Scientist: The target is a collagen triple helix repeat-containing protein from Flavobacteriaceae, possibly just one domain of it, and the binder is a 72-residue minibinder.

Target sequence: MKTQTIQTLMSKTKFVLLAFLVAFSYSCSPEDGNDGAPGPAGEDGNANVVSSDWFSIQFDYTNGANDYGYMSIDIPNYQEFVDNGGMAMVYLKQTLGNDYIIHPLPFEDVFNFALANVPSEGVENSLIIFANQSNVIDLETEPNLTFRYVLVPGNAMNKKATDLTKMSYEEAMSHFKIKQ

Starting binder: STEAFIDSTENPLFKEVFREFFEKVEAEGLGDLDRQEMKAEFGKHARAYFAEHPDLDLLPLHIQFTSFLNAQ

Co-folded model of the target and the binder:
Amino acid sequence: MKTQTIQTLMSKTKFVLLAFLVAFSYSCSPEDGNDGAPGPAGEDGNANVVSSDWFSIQFDYTNGANDYGYMSIDIPNYQEFVDNGGMAMVYLKQTLGNDYIIHPLPFEDVFNFALANVPSEGVENSLIIFANQSNVIDLETEPNLTFRYVLVPGNAMNKKATDLTKMSYEEAMSHFKIKQ
Amino acid sequence: STEAFIDSTENPLFKEVFREFFEKVEAEGLGDLDRQEMKAEFGKHARAYFAEHPDLDLLPLHIQFTSFLNAQ
Repeated sequence: MKTQTIQTLMSKTKFVLLAFLVAFSYSCSPEDGNDGAPGPAGEDGNANVVSSDWFSIQFDYTNGANDYGYMSIDIPNYQEFVDNGGMAMVYLKQTLGNDYIIHPLPFEDVFNFALANVPSEGVENSLIIFANQSNVIDLETEPNLTFRYVLVPGNAMNKKATDLTKMSYEEAMSHFKIKQ
Repeated sequence: STEAFIDSTENPLFKEVFREFFEKVEAEGLGDLDRQEMKAEFGKHARAYFAEHPDLDLLPLHIQFTSFLNAQ
């Protein structure tokens, strides 16, 4: 009976964490796409989807303690994009020599993103990517941590079964026909 | 215009930071940066300008600069 005590729960916790990391590893690809452009207008599942290349975060603003900052990316026709059910996904690529892991944001308590229009805070009609860590400015020159975003207009999600938050990076690239 | 923006800035520290930034933009040929790139460049400039004042909150400066860019 005591074999299912605290150690069993900790083992299940470790297994869940390990399985989570392994799943991300197997759903990641080493290919950096040279595809930053959406496909031709009117095509299925790829029309007007916008993706970036992999980039280092460059902060608009960092706080005085140097432990918080954000990068804002203008969204053209922001109000229309939001009103029509547009969504954003952001990915973090962590590189270790020849190996890498691609994580969806949010990543731990460190990286997150939002669609925001808050002029009183200096953010207008933007995708913001924000970071919470010591010496946050150092991220601007960290080649082993890069980001990629995808903007999906509402009409590109016309199949009701699409749930962007449950897609792996590889599934999203395949579904929207974004060349890696 | 950038001259009108600088001239209308009442805080003398902010005015000087903006003036030096737009002189840098001209001298380094940065006029073609998009809005995100320009915000990032100003962020770097302001951090460097106030490097000896790490307790200074740059948020008001950032808000004023962003408001100017959005009015363009």

What is the site like?

Colleague: The target presents strands carrying Asp60, Tyr61, Tyr70, Asp74 and Glu124, a loop with Gln58, and helical stretches with Glu121, Ile137 and Glu140. The binder's third and fourth helices face it. All structures and outcomes here are predictions, and none comes from an experiment.

Scientist: Each variant is compared with its parent, the best design so far. Swapped residues are the binder's, and their partners are the target's. What about L59K/I63V, in helix 4? Leu59 rests on Tyr61, and Ile63 on Glu121.

Colleague: It ranks better and becomes the parent. Lys59 still rests on Tyr61, adding a salt bridge to Glu121 and hydrogen bonds to that residue's backbone and Tyr70. Val63 stays against Glu121. Lysine plausibly suits this aromatic, acidic spot, though either swap could be responsible.

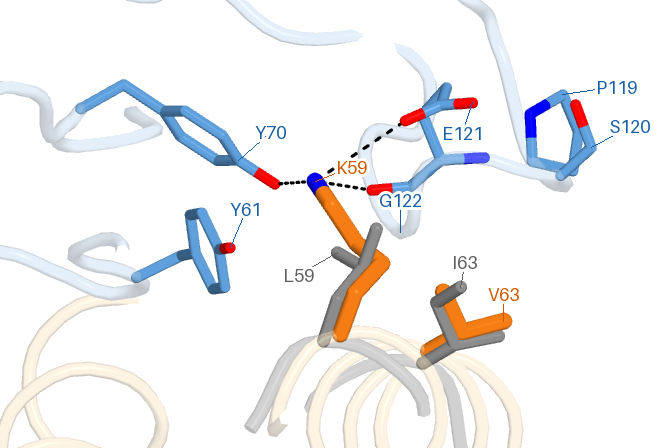
L59K/I63V near the target's Tyr61, Tyr70 and Glu121, with old side chains gray, new ones orange and target residues blue. Dashes in these pictures mark polar contacts in a single prediction; the discussion ignores those that don't recur across predictions.

Scientist: And V63A/T66S? Val63 contacts Glu121, while Thr66 lies against Gly122 and hydrogen-bonds to its backbone.

Colleague: Predicted affinity is lower. Ser66 keeps threonine's contacts, but Ala63 only grazes the target, and the binder's Lys59 loses its hydrogen bonds. Smaller side chains may support this helix less well.

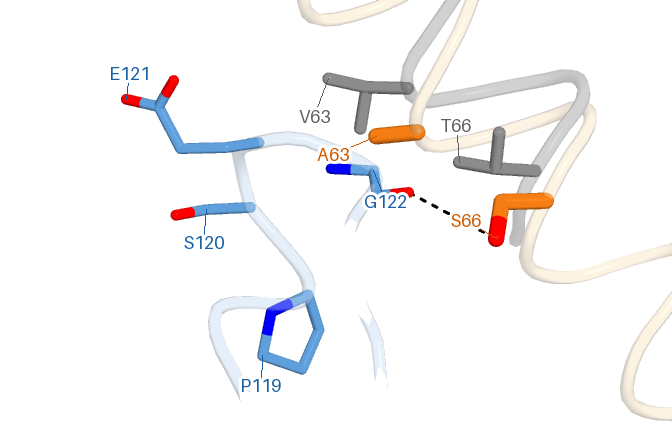
V63A/T66S beside the target's Ser120, Glu121 and Gly122.

Scientist: In K44L/N70F, Lys44 on helix 3 starts with a hydrogen bond to Gln58, and Asn70 on helix 4 leans on Glu124.

Colleague: That ranks worse. Leu44 makes no lasting contact, while Phe70 still leans on Glu124. Greasy side chains probably suit these polar partners poorly.

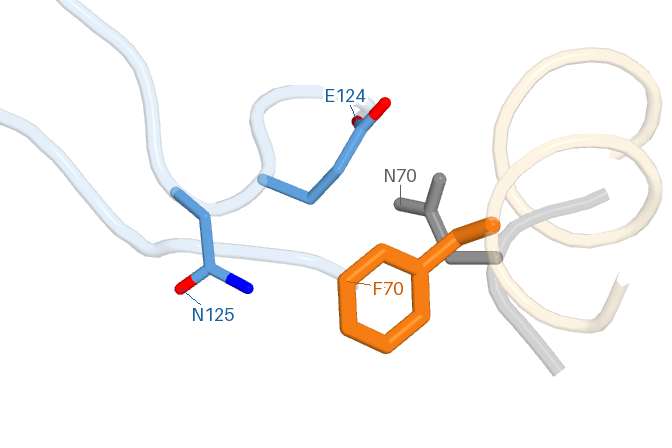
N70F beside the target's Glu124 and Asn125.

Scientist: What does A40Q/K59L do? Ala40 in helix 3 touches Gln58, and Lys59 engages Tyr61, Tyr70 and Glu121.

Colleague: The ranking is about level, so the parent stays. Gln40 touches Gln58, and Leu59 keeps only Tyr61. Either lysine's polar bonds matter less than they appear to, or glutamine offsets their loss.

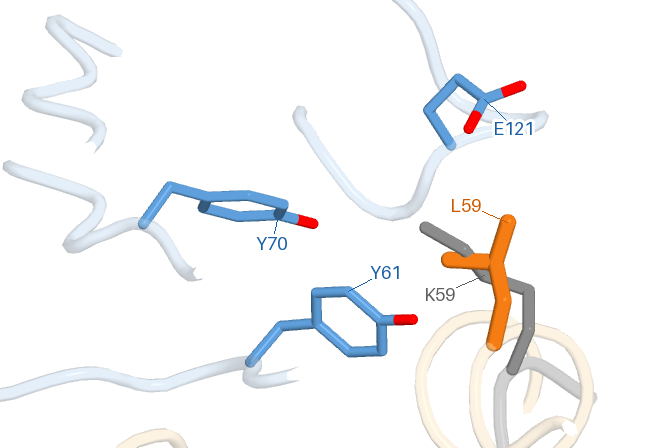
K59L with the target's Tyr61, Tyr70 and Glu121.

Scientist: Take G43Y/L58F. Gly43 in helix 3 just brushes Phe59 and Asp60, and Leu58 in helix 4 brushes Tyr61.

Colleague: The variant ranks worse. Tyr43 spreads across Phe59 through Thr62 and hydrogen-bonds to Thr62, while Phe58 remains marginal. The binder's Ala40 leaves Gln58, so the bulk may displace helix 3 despite adding contacts.

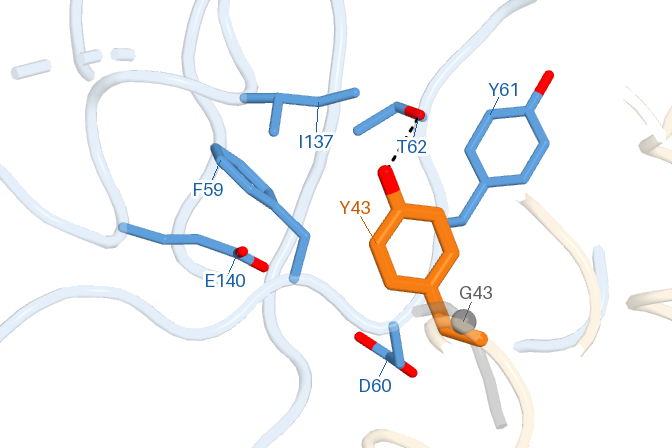
G43Y against the target's Phe59, Asp60, Tyr61 and Thr62.

Scientist: How about R47N/N70S? Arg47 in helix 3 lies on Ile137 and forms a salt bridge with Glu140. Asn70 touches Glu124.

Colleague: Predicted affinity drops. Asn47 hydrogen-bonds to Thr62 instead, and Ser70 to Glu124. Asparagine lacks arginine's reach and charge, which is a likely cost.

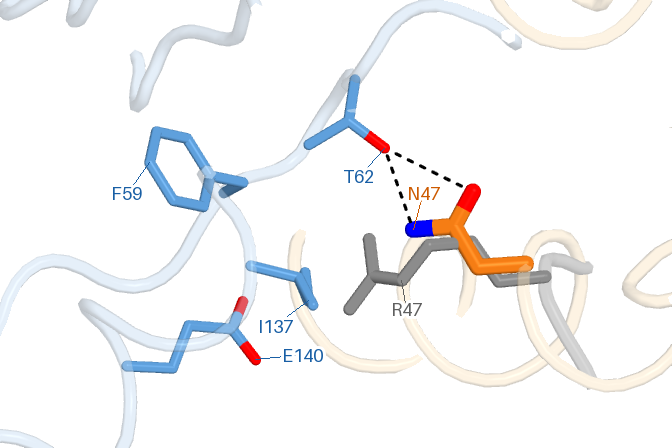
R47N with the target's Thr62, Ile137 and Glu140.

Scientist: Consider H62Y/V63Y. His62 in helix 4 nestles against Asp60, Tyr61 and Tyr70, hydrogen-bonding to Tyr70. Val63 meets Glu121.

Colleague: It ranks far worse. The tyrosines keep those neighbours, with Tyr62 hydrogen-bonding to Asp60 and Tyr63 to Glu121. However, the histidine's bond to Tyr70 goes, as do the hydrogen bonds from the binder's Lys59. The larger rings may crowd this patch.

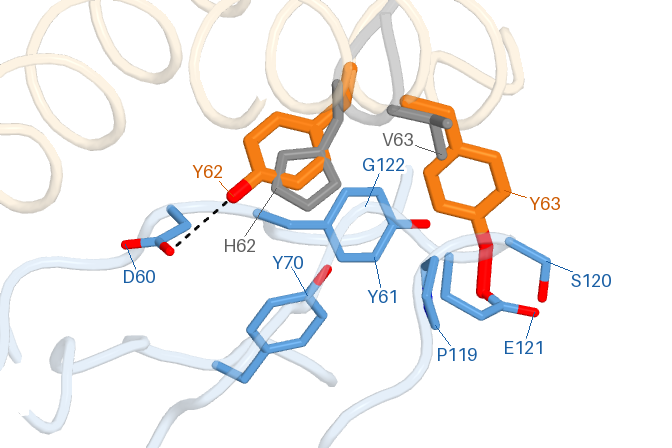
H62Y/V63Y among the target's Asp60, Tyr61, Tyr70 and Glu121.

Scientist: And R47E/K59Y? Arg47 pairs with Glu140, and Lys59 with Glu121.

Colleague: Predicted affinity is far lower, and the binder has no reliable placement. Both salt bridges become impossible, and Glu47 would probably repel Glu140.

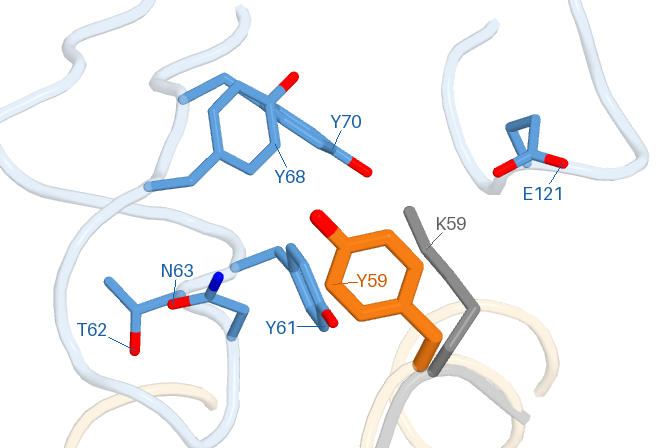
K59Y overlaid on the parent's pose, near the target's Tyr61, Tyr70 and Glu121.

Scientist: What happens with K39L/R47A? Lys39 in helix 3 lies against Asp60 and bridges to Asp74, while Arg47 reaches Ile137 and Glu140.

Colleague: This ranks far worse, leaving the binding mode uncertain. Helix 3 presumably needs positive charge against these acids, though the swaps can't be judged separately.

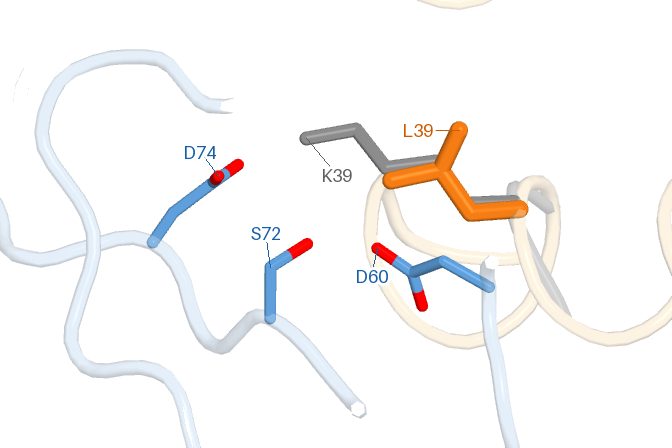
K39L overlaid on the parent's pose, near the target's Asp60, Ser72 and Asp74.

Scientist: Then A40I/Y49K, both in helix 3? Ala40 touches Gln58, and Tyr49 has no consistent partner.

Colleague: Predicted affinity is higher, and this becomes the parent. Ile40 sits against Gln58, while Lys49 stays clear of the target. The binder's His62 gains a hydrogen bond to the Gly122 backbone, and its Asn70 gains one to Glu124. Isoleucine may fit more snugly, or the added positive charge may suit the acidic site.

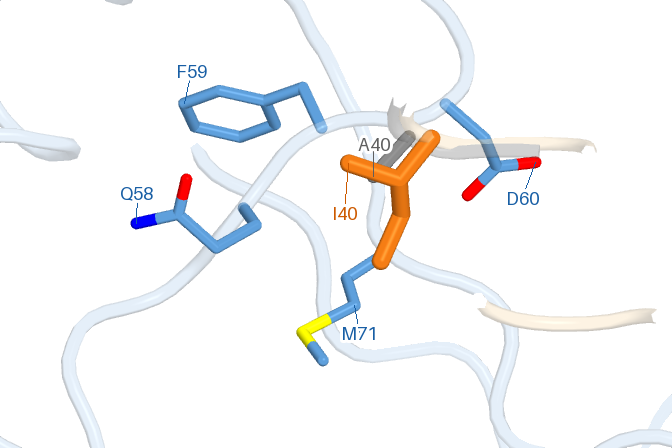
A40I beside the target's Gln58, Phe59, Asp60 and Met71.

Scientist: From that parent, what of H62G/V63I? His62 contacts Asp60, Tyr61, Tyr70 and Gly122, and Val63 contacts Ser120 and Glu121.

Colleague: The result ranks far worse. Gly62 makes no lasting contact, and Ile63 keeps only Glu121. The starting design already has isoleucine there, so the missing histidine is the likelier cause. Glycine also tends to destabilize helices.

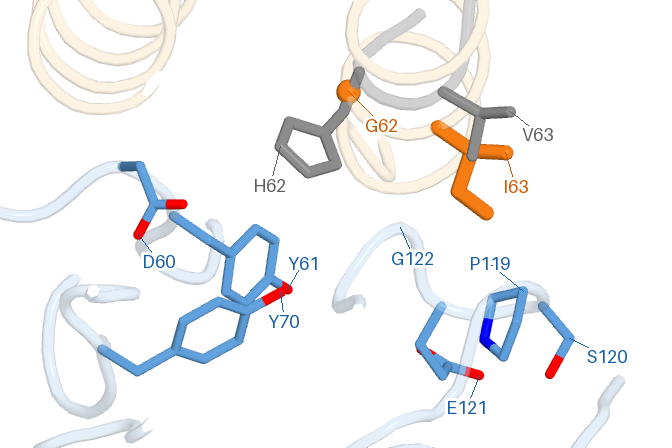
H62G/V63I with the target's Asp60, Tyr61, Tyr70, Glu121 and Gly122.

Scientist: And Q36E/H62G? Gln36 in helix 3 rests on Ser72 and Ile73, and His62 has those same partners around Tyr70.

Colleague: Predicted affinity falls sharply, with no dependable docking. Beyond the loss of histidine, Glu36 would bring negative charge near the target's Asp74, which may compound the damage.

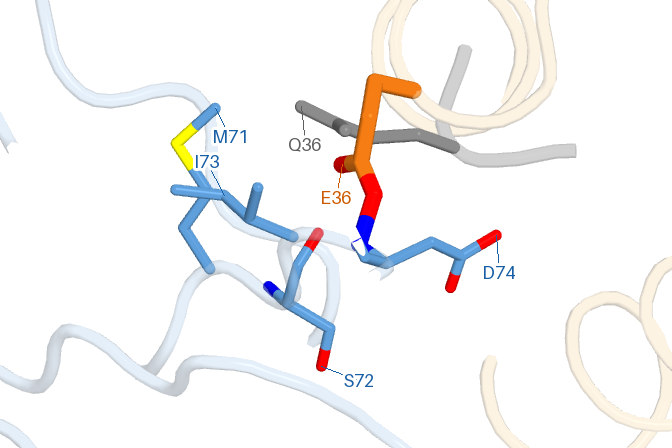
Q36E near the target's Ser72, Ile73 and Asp74.

Scientist: In R47E/N70D, Arg47 starts out paired with Glu140, and Asn70 hydrogen-bonded to Glu124.

Colleague: It ranks far worse, and its position on the target is unresolved. Each swap would set an acid opposite an acid, so repulsion is a reasonable inference.

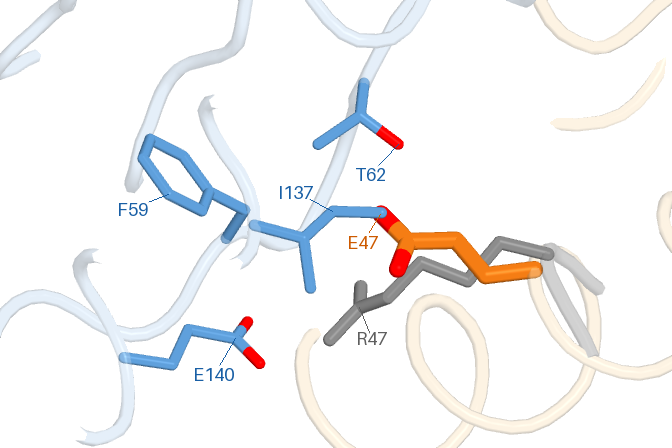
R47E overlaid on the parent's pose, near the target's Ile137 and Glu140.

Scientist: How does K44I/L56Q fare? Lys44 hydrogen-bonds to Gln58, and Leu56, in a loop, skims Gly64.

Colleague: Predicted affinity is much lower. Neither new residue holds a contact. Losing the Gln58 bond fits the earlier K44L variant, but the contacts alone don't explain so large a drop.

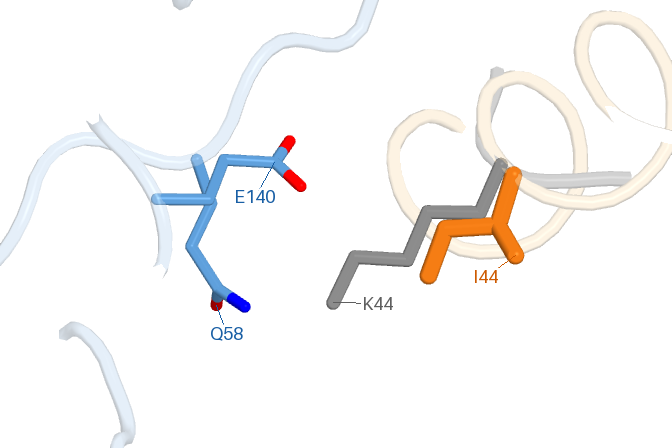
K44I near the target's Gln58 and Glu140.

Scientist: What about Q36F/R47W? Gln36 lies on Ser72 and Ile73, and Arg47 on Ile137 and Glu140.

Colleague: That ranks far worse, without a trustworthy pose. Tryptophan can't form the salt bridge, and the bulky rings may fit poorly.

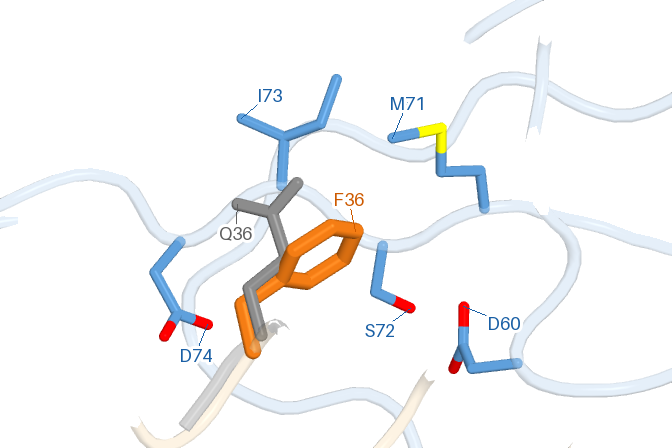
Q36F overlaid on the parent's pose, near the target's Ser72, Ile73 and Asp74.

Scientist: And R47Y/K59A? Arg47 bridges to Glu140, while Lys59 engages Tyr61, Tyr70 and Glu121.

Colleague: Again predicted affinity is far lower, and the binder's placement is unclear. Both charges go, and alanine probably can't cover Tyr61 as lysine or leucine does.

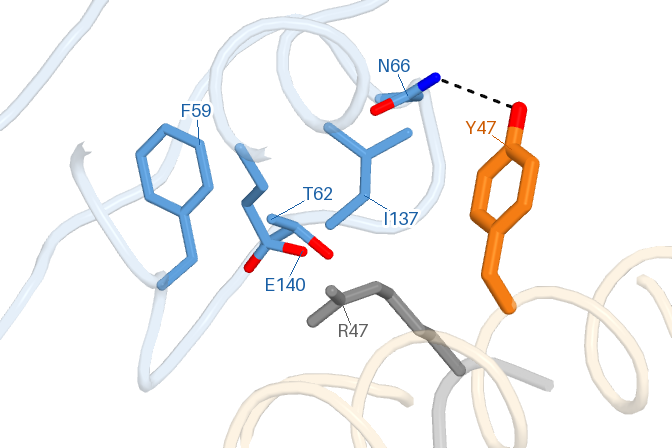
R47Y near the target's Thr62, Ile137 and Glu140.

Scientist: Which design comes out best overall?

Colleague: The one carrying A40I/Y49K/L59K/I63V. It ranks far better than the start, with a confidently predicted interface.

Its sequence is: STEAFIDSTENPLFKEVFREFFEKVEAEGLGDLDRQEMKIEFGKHARAKFAEHPDLDLKPLHVQFTSFLNAQ

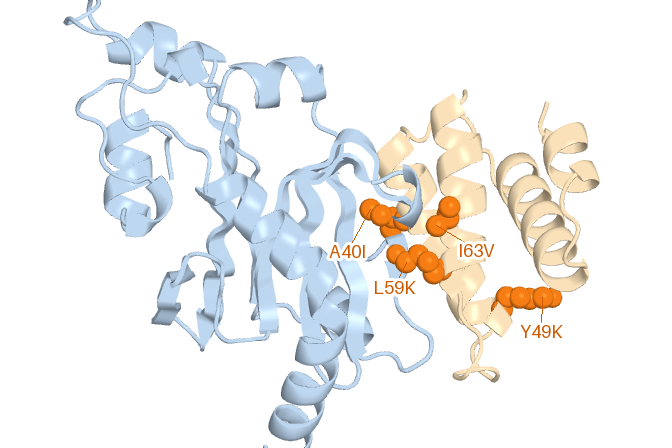
The final complex, with the target pale blue, the binder pale orange and side chains changed from the start as orange spheres.

Scientist: So what does this target want from a binder?

Colleague: The predictions favor long, positive side chains on helix 3, with Arg35 and Lys39 facing the target's Asp74 and Arg47 reaching its Ile137 and Glu140. Every variant replacing Arg47 ranks worse, although each also carries another swap. The binder's Gln36 rests on Ser72 and Ile73, while its Ile40 and a hydrogen-bonding Lys44 meet Gln58.

On helix 4, they favor His62 fitted among the target's Asp60, Tyr61, Tyr70 and Gly122. Binder position 59 takes lysine, or perhaps leucine, over Tyr61. A compact Val63 sits against Glu121, and polar Thr66 and Asn70 hydrogen-bond to Gly122 and Glu124.

They argue against acids facing the target's acids, hydrophobic replacements for the binder's Lys39, Lys44 or Arg47, glycine at its position 62, and bulky aromatics along the interface, even when those add contacts.